# Tuning an antibody Fv against HcpC

Target, beta-lactamase HcpC from Moraxella ovis (possibly a single domain): MYYGGHGVRQDYAQATAWYRKAAEPGHADTQFNLGNMYNNGRGVRQDYAQAMAWYKKAYAQGHAKAAYNIGVFHYNGEGVRQNKSTAKEWFGKTCELGNQDGCDEYRKLNQQGY

Starting Fv: VH: QVQLVQSGPEVKKPGASVKVSCKASGYTFTSFFLSWVRQAPGQGLEWLGWINPRSGNTNYAQKFQGRVTMTTDTSTSTASMELRSLRSDDTAVYYCARNEDNGEGGYYYRLIRAFDPWGQGTLVTVSS VL: DIQMTQSPVSLSASVGDRVTITCRASQSIFNDLNWYQQKPGRAPKLLIYYASKLHTGGPSRFSGRGSETEFSLTISSLQPEDFATYYCQQALDFPYTFGQGTKLEIK

The two are predicted to dock like this:
Amino acid sequence: MYYGGHGVRQDYAQATAWYRKAAEPGHADTQFNLGNMYNNGRGVRQDYAQAMAWYKKAYAQGHAKAAYNIGVFHYNGEGVRQNKSTAKEWFGKTCELGNQDGCDEYRKLNQQGY
Amino acid sequence: QVQLVQSGPEVKKPGASVKVSCKASGYTFTSFFLSWVRQAPGQGLEWLGWINPRSGNTNYAQKFQGRVTMTTDTSTSTASMELRSLRSDDTAVYYCARNEDNGEGGYYYRLIRAFDPWGQGTLVTVSS
Amino acid sequence: DIQMTQSPVSLSASVGDRVTITCRASQSIFNDLNWYQQKPGRAPKLLIYYASKLHTGGPSRFSGRGSETEFSLTISSLQPEDFATYYCQQALDFPYTFGQGTKLEIK
């Protein structure tokens, strides 16, 4: 686990291992974890744009929580201009992947006219 | 123990500005949004806006847009709210309050939009 | 803005009474409704979130119900320490808005 509070060199080695693994097909969870590292700034400089990019790669492989987090980024305007219609689209994608929290947030935004 | 401790009371004249601070402890400061809410004497509660300490992004209630600025200093776990061009009807207790998790767990954002905990409040009195 | 209307504005009751406070939203807010307790001279304290979920450490005599536009807070057996003002708050959309409050006084 890259962000376990260990020394800088161990955190760097862990991040490097995840980059290599994330390049391989079928590693959606690793892509999601890289997104989380950039989102939180653990072992890398915090960067919402990089977090979004890794979440999109994970979503492309069916990762529902990654799609949910992209929706939240648009909802709050993190790394992108706030846009509730775009957030609704991503919560819809989350719902399609079977994540009920995405379904719930989609319905709320839809009812508000987004 | 999660705590929000606010700066002391302020007395200001109309037209001045006030800055209220809120120091957080007992949790990871960048993991939660922080809101400001005020309560005029004998009145209800009014939300002013939130700030994400991780990014510095803010969302202000329209009524305060242009008069309020919210900032954070993550090195001291301190949030600040500045209200400019004060009027007598800005006399109120100003609270900071922690709200929704902005992804510290890394797997899943929760859109829980409740306020917990609240700071002790800072009385700002605006009078001539 | 979503407007929240509480009733009654104030209420007197005896220890042991069952008390219900209501909150109406100007549009559907689903279950995105929170309740706060505020004692004189103190900050509000989260009591109920998501309409019906008791906040950790809250007394079990408090319960919340409702959805969409109509919500209630019930105290099943009033205790002396329940003297306070209670606020509902919608959490659906900005600006977050509160009801005007219900002051509960013990006879």

Binder residues are marked HC (heavy chain) or LC (light chain) and numbered sequentially along each chain. The site is largely helical. In the starting complex, CDR-H2 meets a polar patch around target Asn40, Tyr48 and Glu78, CDR-H3 lies against target Tyr68 and Val72, and the LC surrounds target Lys108. All structures and binding outcomes here are computed predictions, not measurements.

Each round alters the parent, the best design so far.

## HC p.Asn52Tyr, LC p.Phe30Ser and LC p.Leu92Asn

Is the predicted effect of these changes on affinity positive, negative or null? Strongly negative.

In the parent, HC Asn52 hydrogen-bonds to target Tyr48 and Glu78, while LC Phe30 and LC Leu92 flank target Lys108. Added bulk at the first site or lost hydrophobic surface at the second could hurt, but the variant cannot be placed reliably.

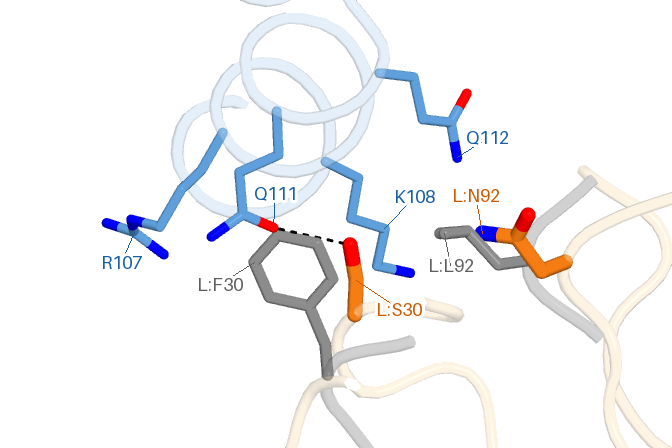
LC p.Leu92Asn and LC p.Phe30Ser near target Lys108, with old side chains gray, new ones orange and target residues blue. These views use one predicted model apiece and draw its polar contacts as dashes; the text counts only contacts that most of the models share.

## HC p.Asn52Arg and HC p.Tyr107Asn

Where does this variant stand in predicted binding? Behind the parent.

HC Arg52 forms a salt bridge with target Glu78 and bonds to the target Asn76 backbone, but the bond to target Tyr48 disappears. HC 107 trades packing against target Phe32 for a backbone hydrogen bond to target Asn36. The pose shifts and other contacts go, so neither change can be blamed alone.

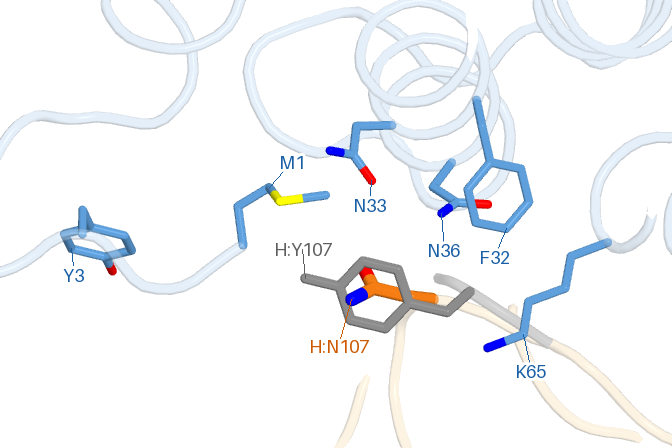
HC p.Tyr107Asn near target Phe32 and Asn36.

## HC p.Asn102Phe, HC p.Leu111Thr and LC p.Asp93Glu

Is this variant modelled as a stronger binder than the parent, or a weaker one? A much weaker one.

The parent's HC Leu111 rests against target Val72 and Glu105, LC Asp93 pairs with target Lys84, and HC Asn102 only grazes target Asn39. Smaller, polar threonine may replace leucine poorly, but no dependable pose emerges to confirm this.

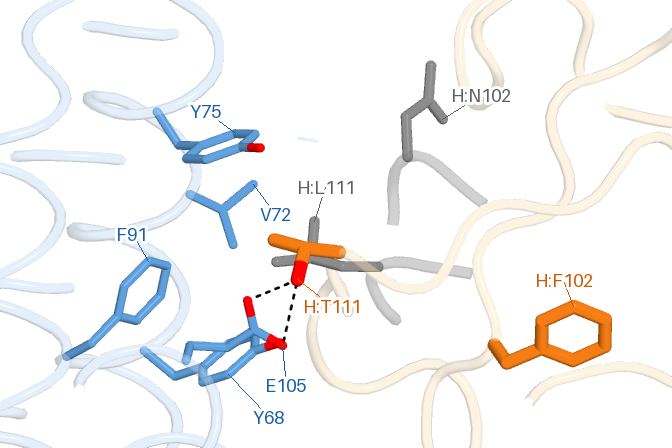
HC p.Leu111Thr and HC p.Asn102Phe, with target Val72, Phe91 and Glu105.

## HC p.Gly106Ala and LC p.Leu92Gln

Would this pair be expected to alter binding? Yes, making it far weaker.

HC Gly106 brushes target Phe32, Asn36 and Asn69, among others, so even a methyl group might crowd it. Glutamine also puts an amide where LC Leu92 lies against target Lys108 and Gln112. The variant's placement is uncertain, leaving both explanations tentative.

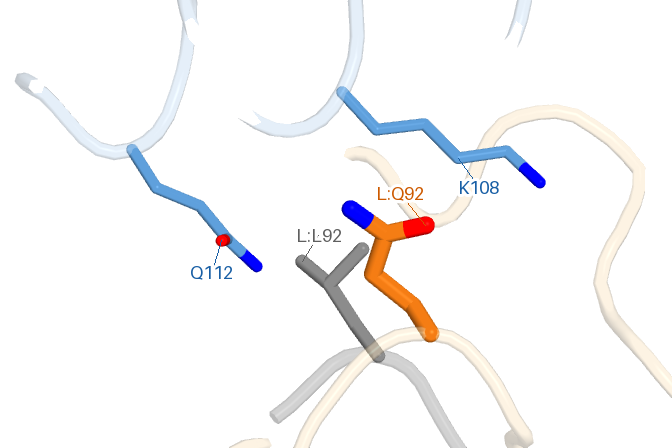
LC p.Leu92Gln near target Lys108 and Gln112.

## HC p.Tyr107Gly, HC p.Tyr108Ser and LC p.Asp93Gln

Is the computed effect of this trio on affinity positive, negative or null? Negative.

Glycine and serine keep only glancing contact where the tyrosines meet target Phe32, Lys65 and Tyr68, and HC 108 loses its hydrogen bonds to target Asn99 and Asp101. Neutral LC Gln93 bonds to target Gln112 but gives up the salt bridge with target Lys84. Any of these losses could contribute.

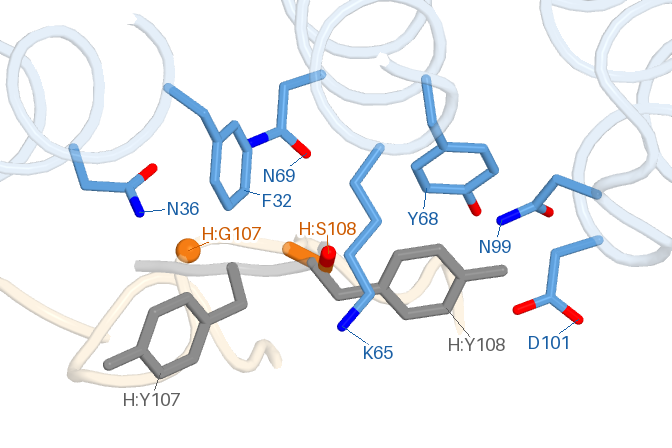
HC p.Tyr108Ser and HC p.Tyr107Gly near target Phe32, Tyr68 and Asp101.

## HC p.Ser55Tyr and HC p.Asn57Leu

Where do these changes leave predicted binding? Far behind the parent, which remains the starting design.

HC Ser55 and HC Asn57 both hydrogen-bond to target Glu78. Leucine's side chain cannot, and tyrosine carries its hydroxyl much farther out. The carboxylate may lose its partners, though the variant has no trustworthy pose.

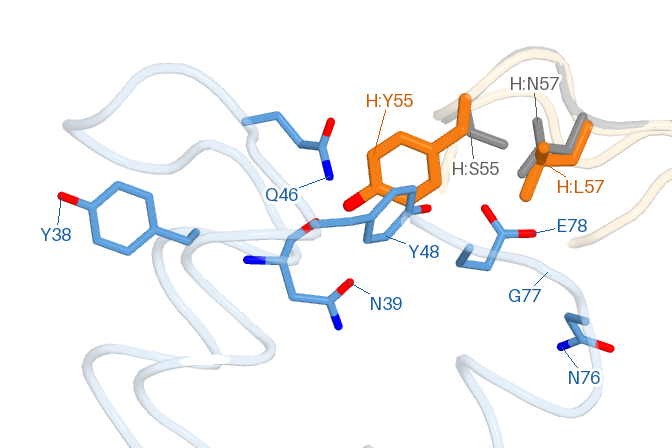
HC p.Ser55Tyr and HC p.Asn57Leu, laid onto the parent's pose near target Tyr48 and Glu78.

## HC p.Phe33Tyr and HC p.Tyr107Asn

Does this pair give a stronger or a weaker predicted binder? A stronger one, which becomes the parent.

HC Tyr33 keeps the ring's contact with target Asn76 and adds hydrogen bonds to target Asn76 and Glu78, so a hydroxyl seems to suit this polar patch. HC Asn107 leaves target Phe32 to lie against target Asn36 and bond to target Arg42. Their separate contributions are unresolved.

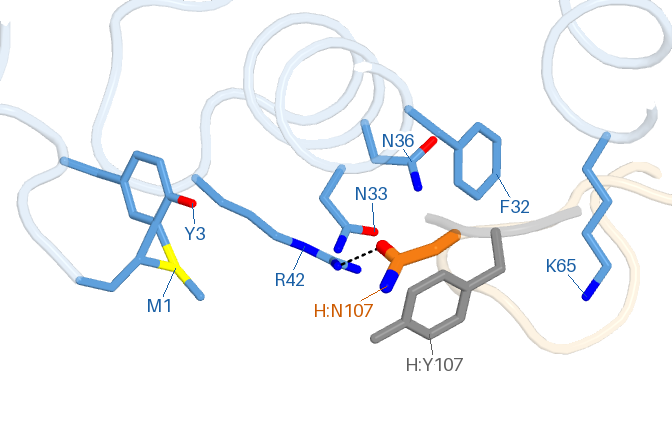
HC p.Tyr107Asn near target Phe32, Asn36 and Arg42.

## HC p.Asn52Arg, HC p.Asn102Gly and LC p.Phe94Tyr

Would this variant be expected to bind any differently? Yes, more strongly, and all three changes carry forward.

HC Arg52 replaces hydrogen bonds to target Tyr48 and Glu78 with a salt bridge to that glutamate and bonds to target Asn39 and Asn40. LC Tyr94 meets target Tyr75 and bonds to target Asn76, where phenylalanine has no lasting contact. HC 102 has none before or after. Arginine's poorer showing in the second round suggests that its value depends on its neighbors.

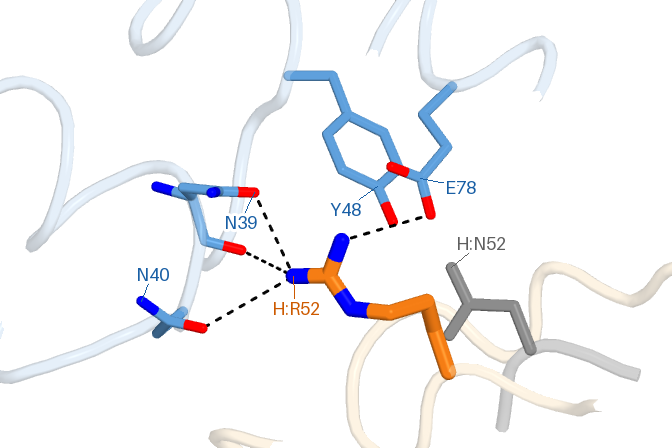
HC p.Asn52Arg near target Asn39, Asn40 and Glu78.

## HC p.Tyr108Leu

Is this change's predicted effect on affinity positive, negative or null? Strongly negative.

HC Tyr108 lies against target Lys65 and Tyr68 and hydrogen-bonds to target Asn99 and Asp101. Leucine instead sits by target Asn39, Val72 and Phe73, and HC Asn107 loses its bond to target Arg42. The ring and hydroxyl probably anchor the loop.

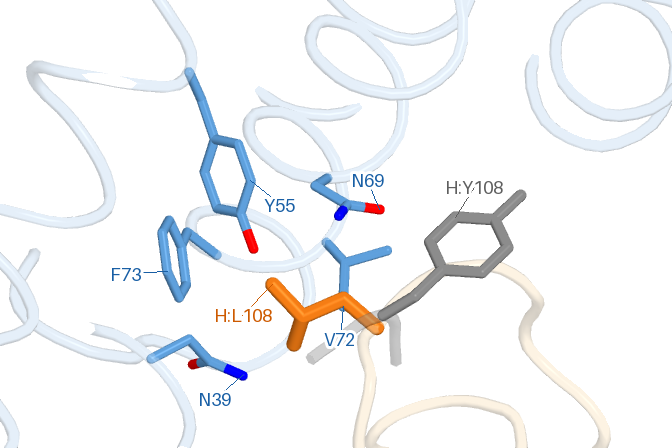
HC p.Tyr108Leu near target Asn39, Val72 and Phe73, with the parent laid onto the new pose.

## HC p.Arg54Ala, HC p.Ser55Thr and LC p.Leu92Lys

Where does this variant stand in modelled binding? Far behind the parent.

HC 54 trades target Gln46 for target Asn40, while HC Thr55 keeps the bond to target Tyr48. LC Lys92 loses leucine's contact with target Lys108 and its backbone bond to target Tyr75. Repulsion between the lysines is plausible, but this round does not isolate it.

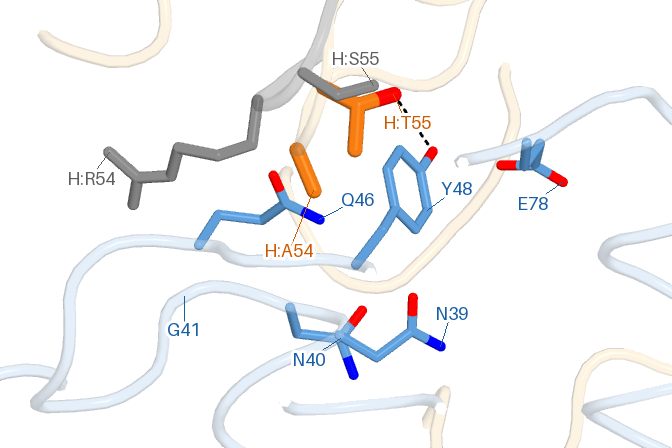
HC p.Ser55Thr and HC p.Arg54Ala near target Asn40, Gln46 and Tyr48.

## HC p.Tyr108Thr, LC p.Phe30Glu and LC p.Asp32Glu

Is the prediction here a stronger binder or a weaker one? A much weaker one.

The changes remove the HC Tyr108 ring beside target Tyr68 and the LC Phe30 ring beside target Arg107, and lengthen the acid paired with target Lys108. No reliable pose results, though losing the tyrosine is a likely contributor, given the leucine variant.

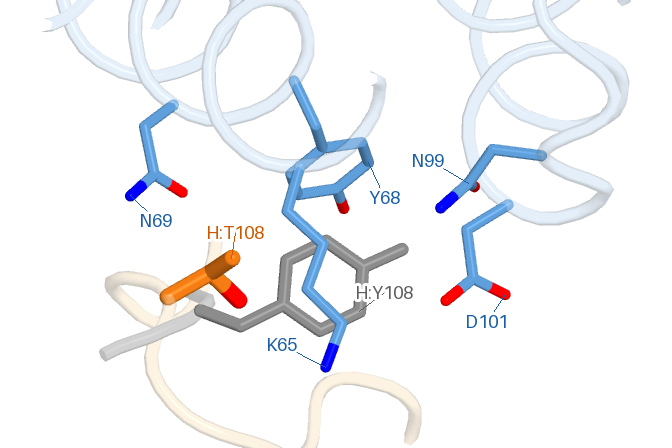
HC p.Tyr108Thr near target Tyr68, Asn99 and Asp101.

## HC p.Arg52Ala

Would this change alter predicted binding? Yes, weakening it greatly.

Alanine makes no lasting contact, forfeiting the salt bridge to target Glu78 and the hydrogen bonds to target Asn39 and Asn40. In this parent, arginine's reach and charge appear to tie the polar patch together.

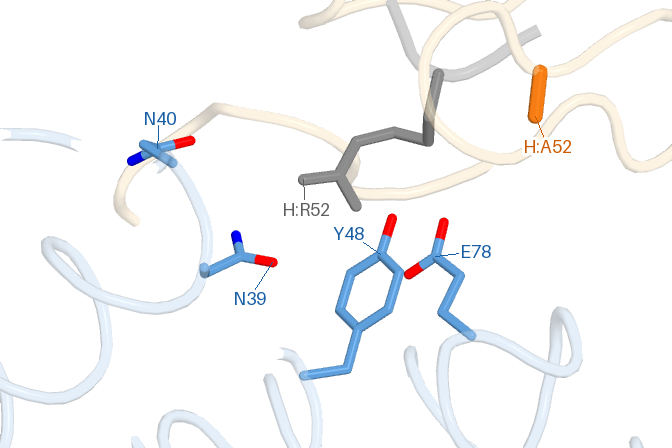
HC p.Arg52Ala near target Asn39, Asn40 and Glu78.

## HC p.Asn107Gln, LC p.Ser28Thr and LC p.Tyr94Phe

Is their modelled effect on affinity positive, negative or null? Strongly negative.

The longer HC Gln107 loses bonds to target Arg42 and Asn69, leaving a backbone bond to target Asn36. Without its hydroxyl, LC 94 disengages from target Tyr75 and Asn76. LC 28 has no stable contact either way. Even conservative swaps can apparently upset hydrogen-bond geometry.

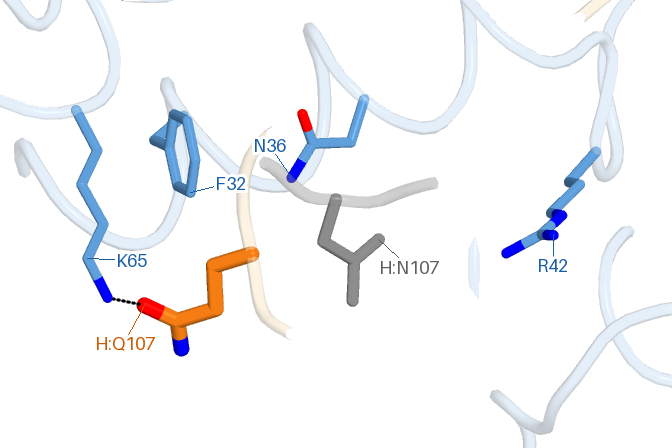
HC p.Asn107Gln near target Asn36 and Arg42.

## HC p.Ser31Asp

Where does this variant stand in predicted binding? Ahead of the parent, which it replaces.

Serine's hydrogen bond to target Arg42 becomes a salt bridge. Charge pairing with an existing partner probably explains the gain.

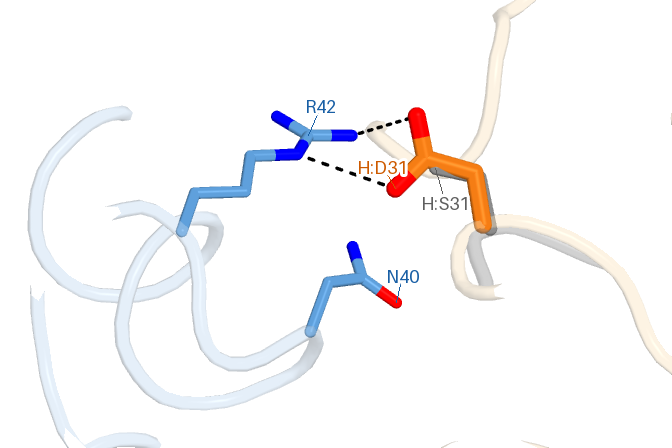
HC p.Ser31Asp near target Asn40 and Arg42.

## LC p.Phe30Asp

Is this variant expected to be a stronger or a weaker binder than the parent? A much weaker one.

Phenylalanine lies across target Arg107, Lys108 and Gln111. Aspartate gains a salt bridge to the arginine and still touches the lysine, but loses the glutamine. Covering these long side chains seems to matter more than matching their charge.

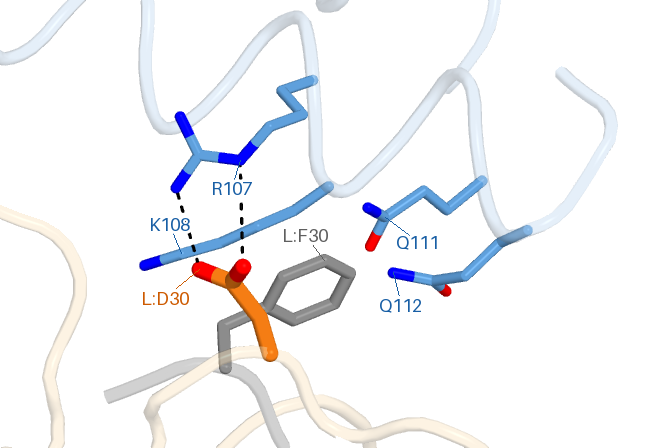
LC p.Phe30Asp near target Arg107, Lys108 and Gln111.

## The resulting design and what the target wants

Best design overall: VH: QVQLVQSGPEVKKPGASVKVSCKASGYTFTDFYLSWVRQAPGQGLEWLGWIRPRSGNTNYAQKFQGRVTMTTDTSTSTASMELRSLRSDDTAVYYCARNEDGGEGGNYYRLIRAFDPWGQGTLVTVSS VL: DIQMTQSPVSLSASVGDRVTITCRASQSIFNDLNWYQQKPGRAPKLLIYYASKLHTGGPSRFSGRGSETEFSLTISSLQPEDFATYYCQQALDYPYTFGQGTKLEIK

It carries HC p.Ser31Asp, p.Phe33Tyr, p.Asn52Arg, p.Asn102Gly and p.Tyr107Asn, plus LC p.Phe94Tyr. It is predicted to bind far better than the start, with a confidently modelled interface.

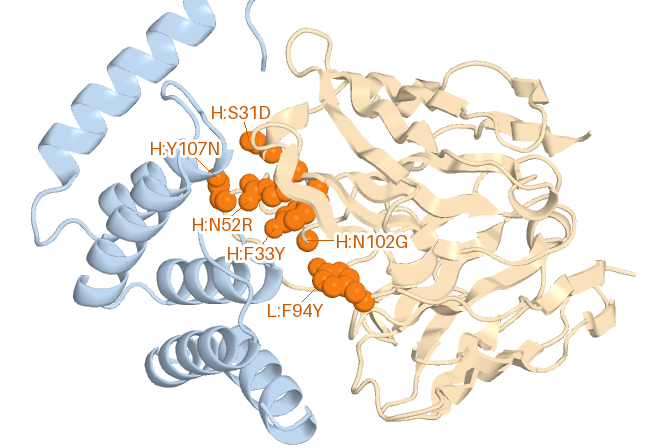
The whole final complex, with the target pale blue, the binder pale orange and side chains that differ from the start as orange spheres.

Single changes give the clearest lessons. The predictions favor aspartate at HC 31 facing target Arg42, arginine at HC 52 spanning target Asn39, Asn40 and Glu78, tyrosine at HC 108 reaching target Asn99 and Asp101, and phenylalanine at LC 30 covering target Arg107 and Lys108.

Less directly, they favor tyrosines at HC 33 and LC 94 around target Asn76, asparagine at HC 107, leucines at HC 111 and LC 92 for packing, and aspartates at LC 32 and LC 93 opposite target Lys108 and Lys84. They argue against shortening HC Arg52 to alanine, removing the HC Tyr108 ring, or exchanging the hydrophobic side chains around target Lys108 for polar or charged ones.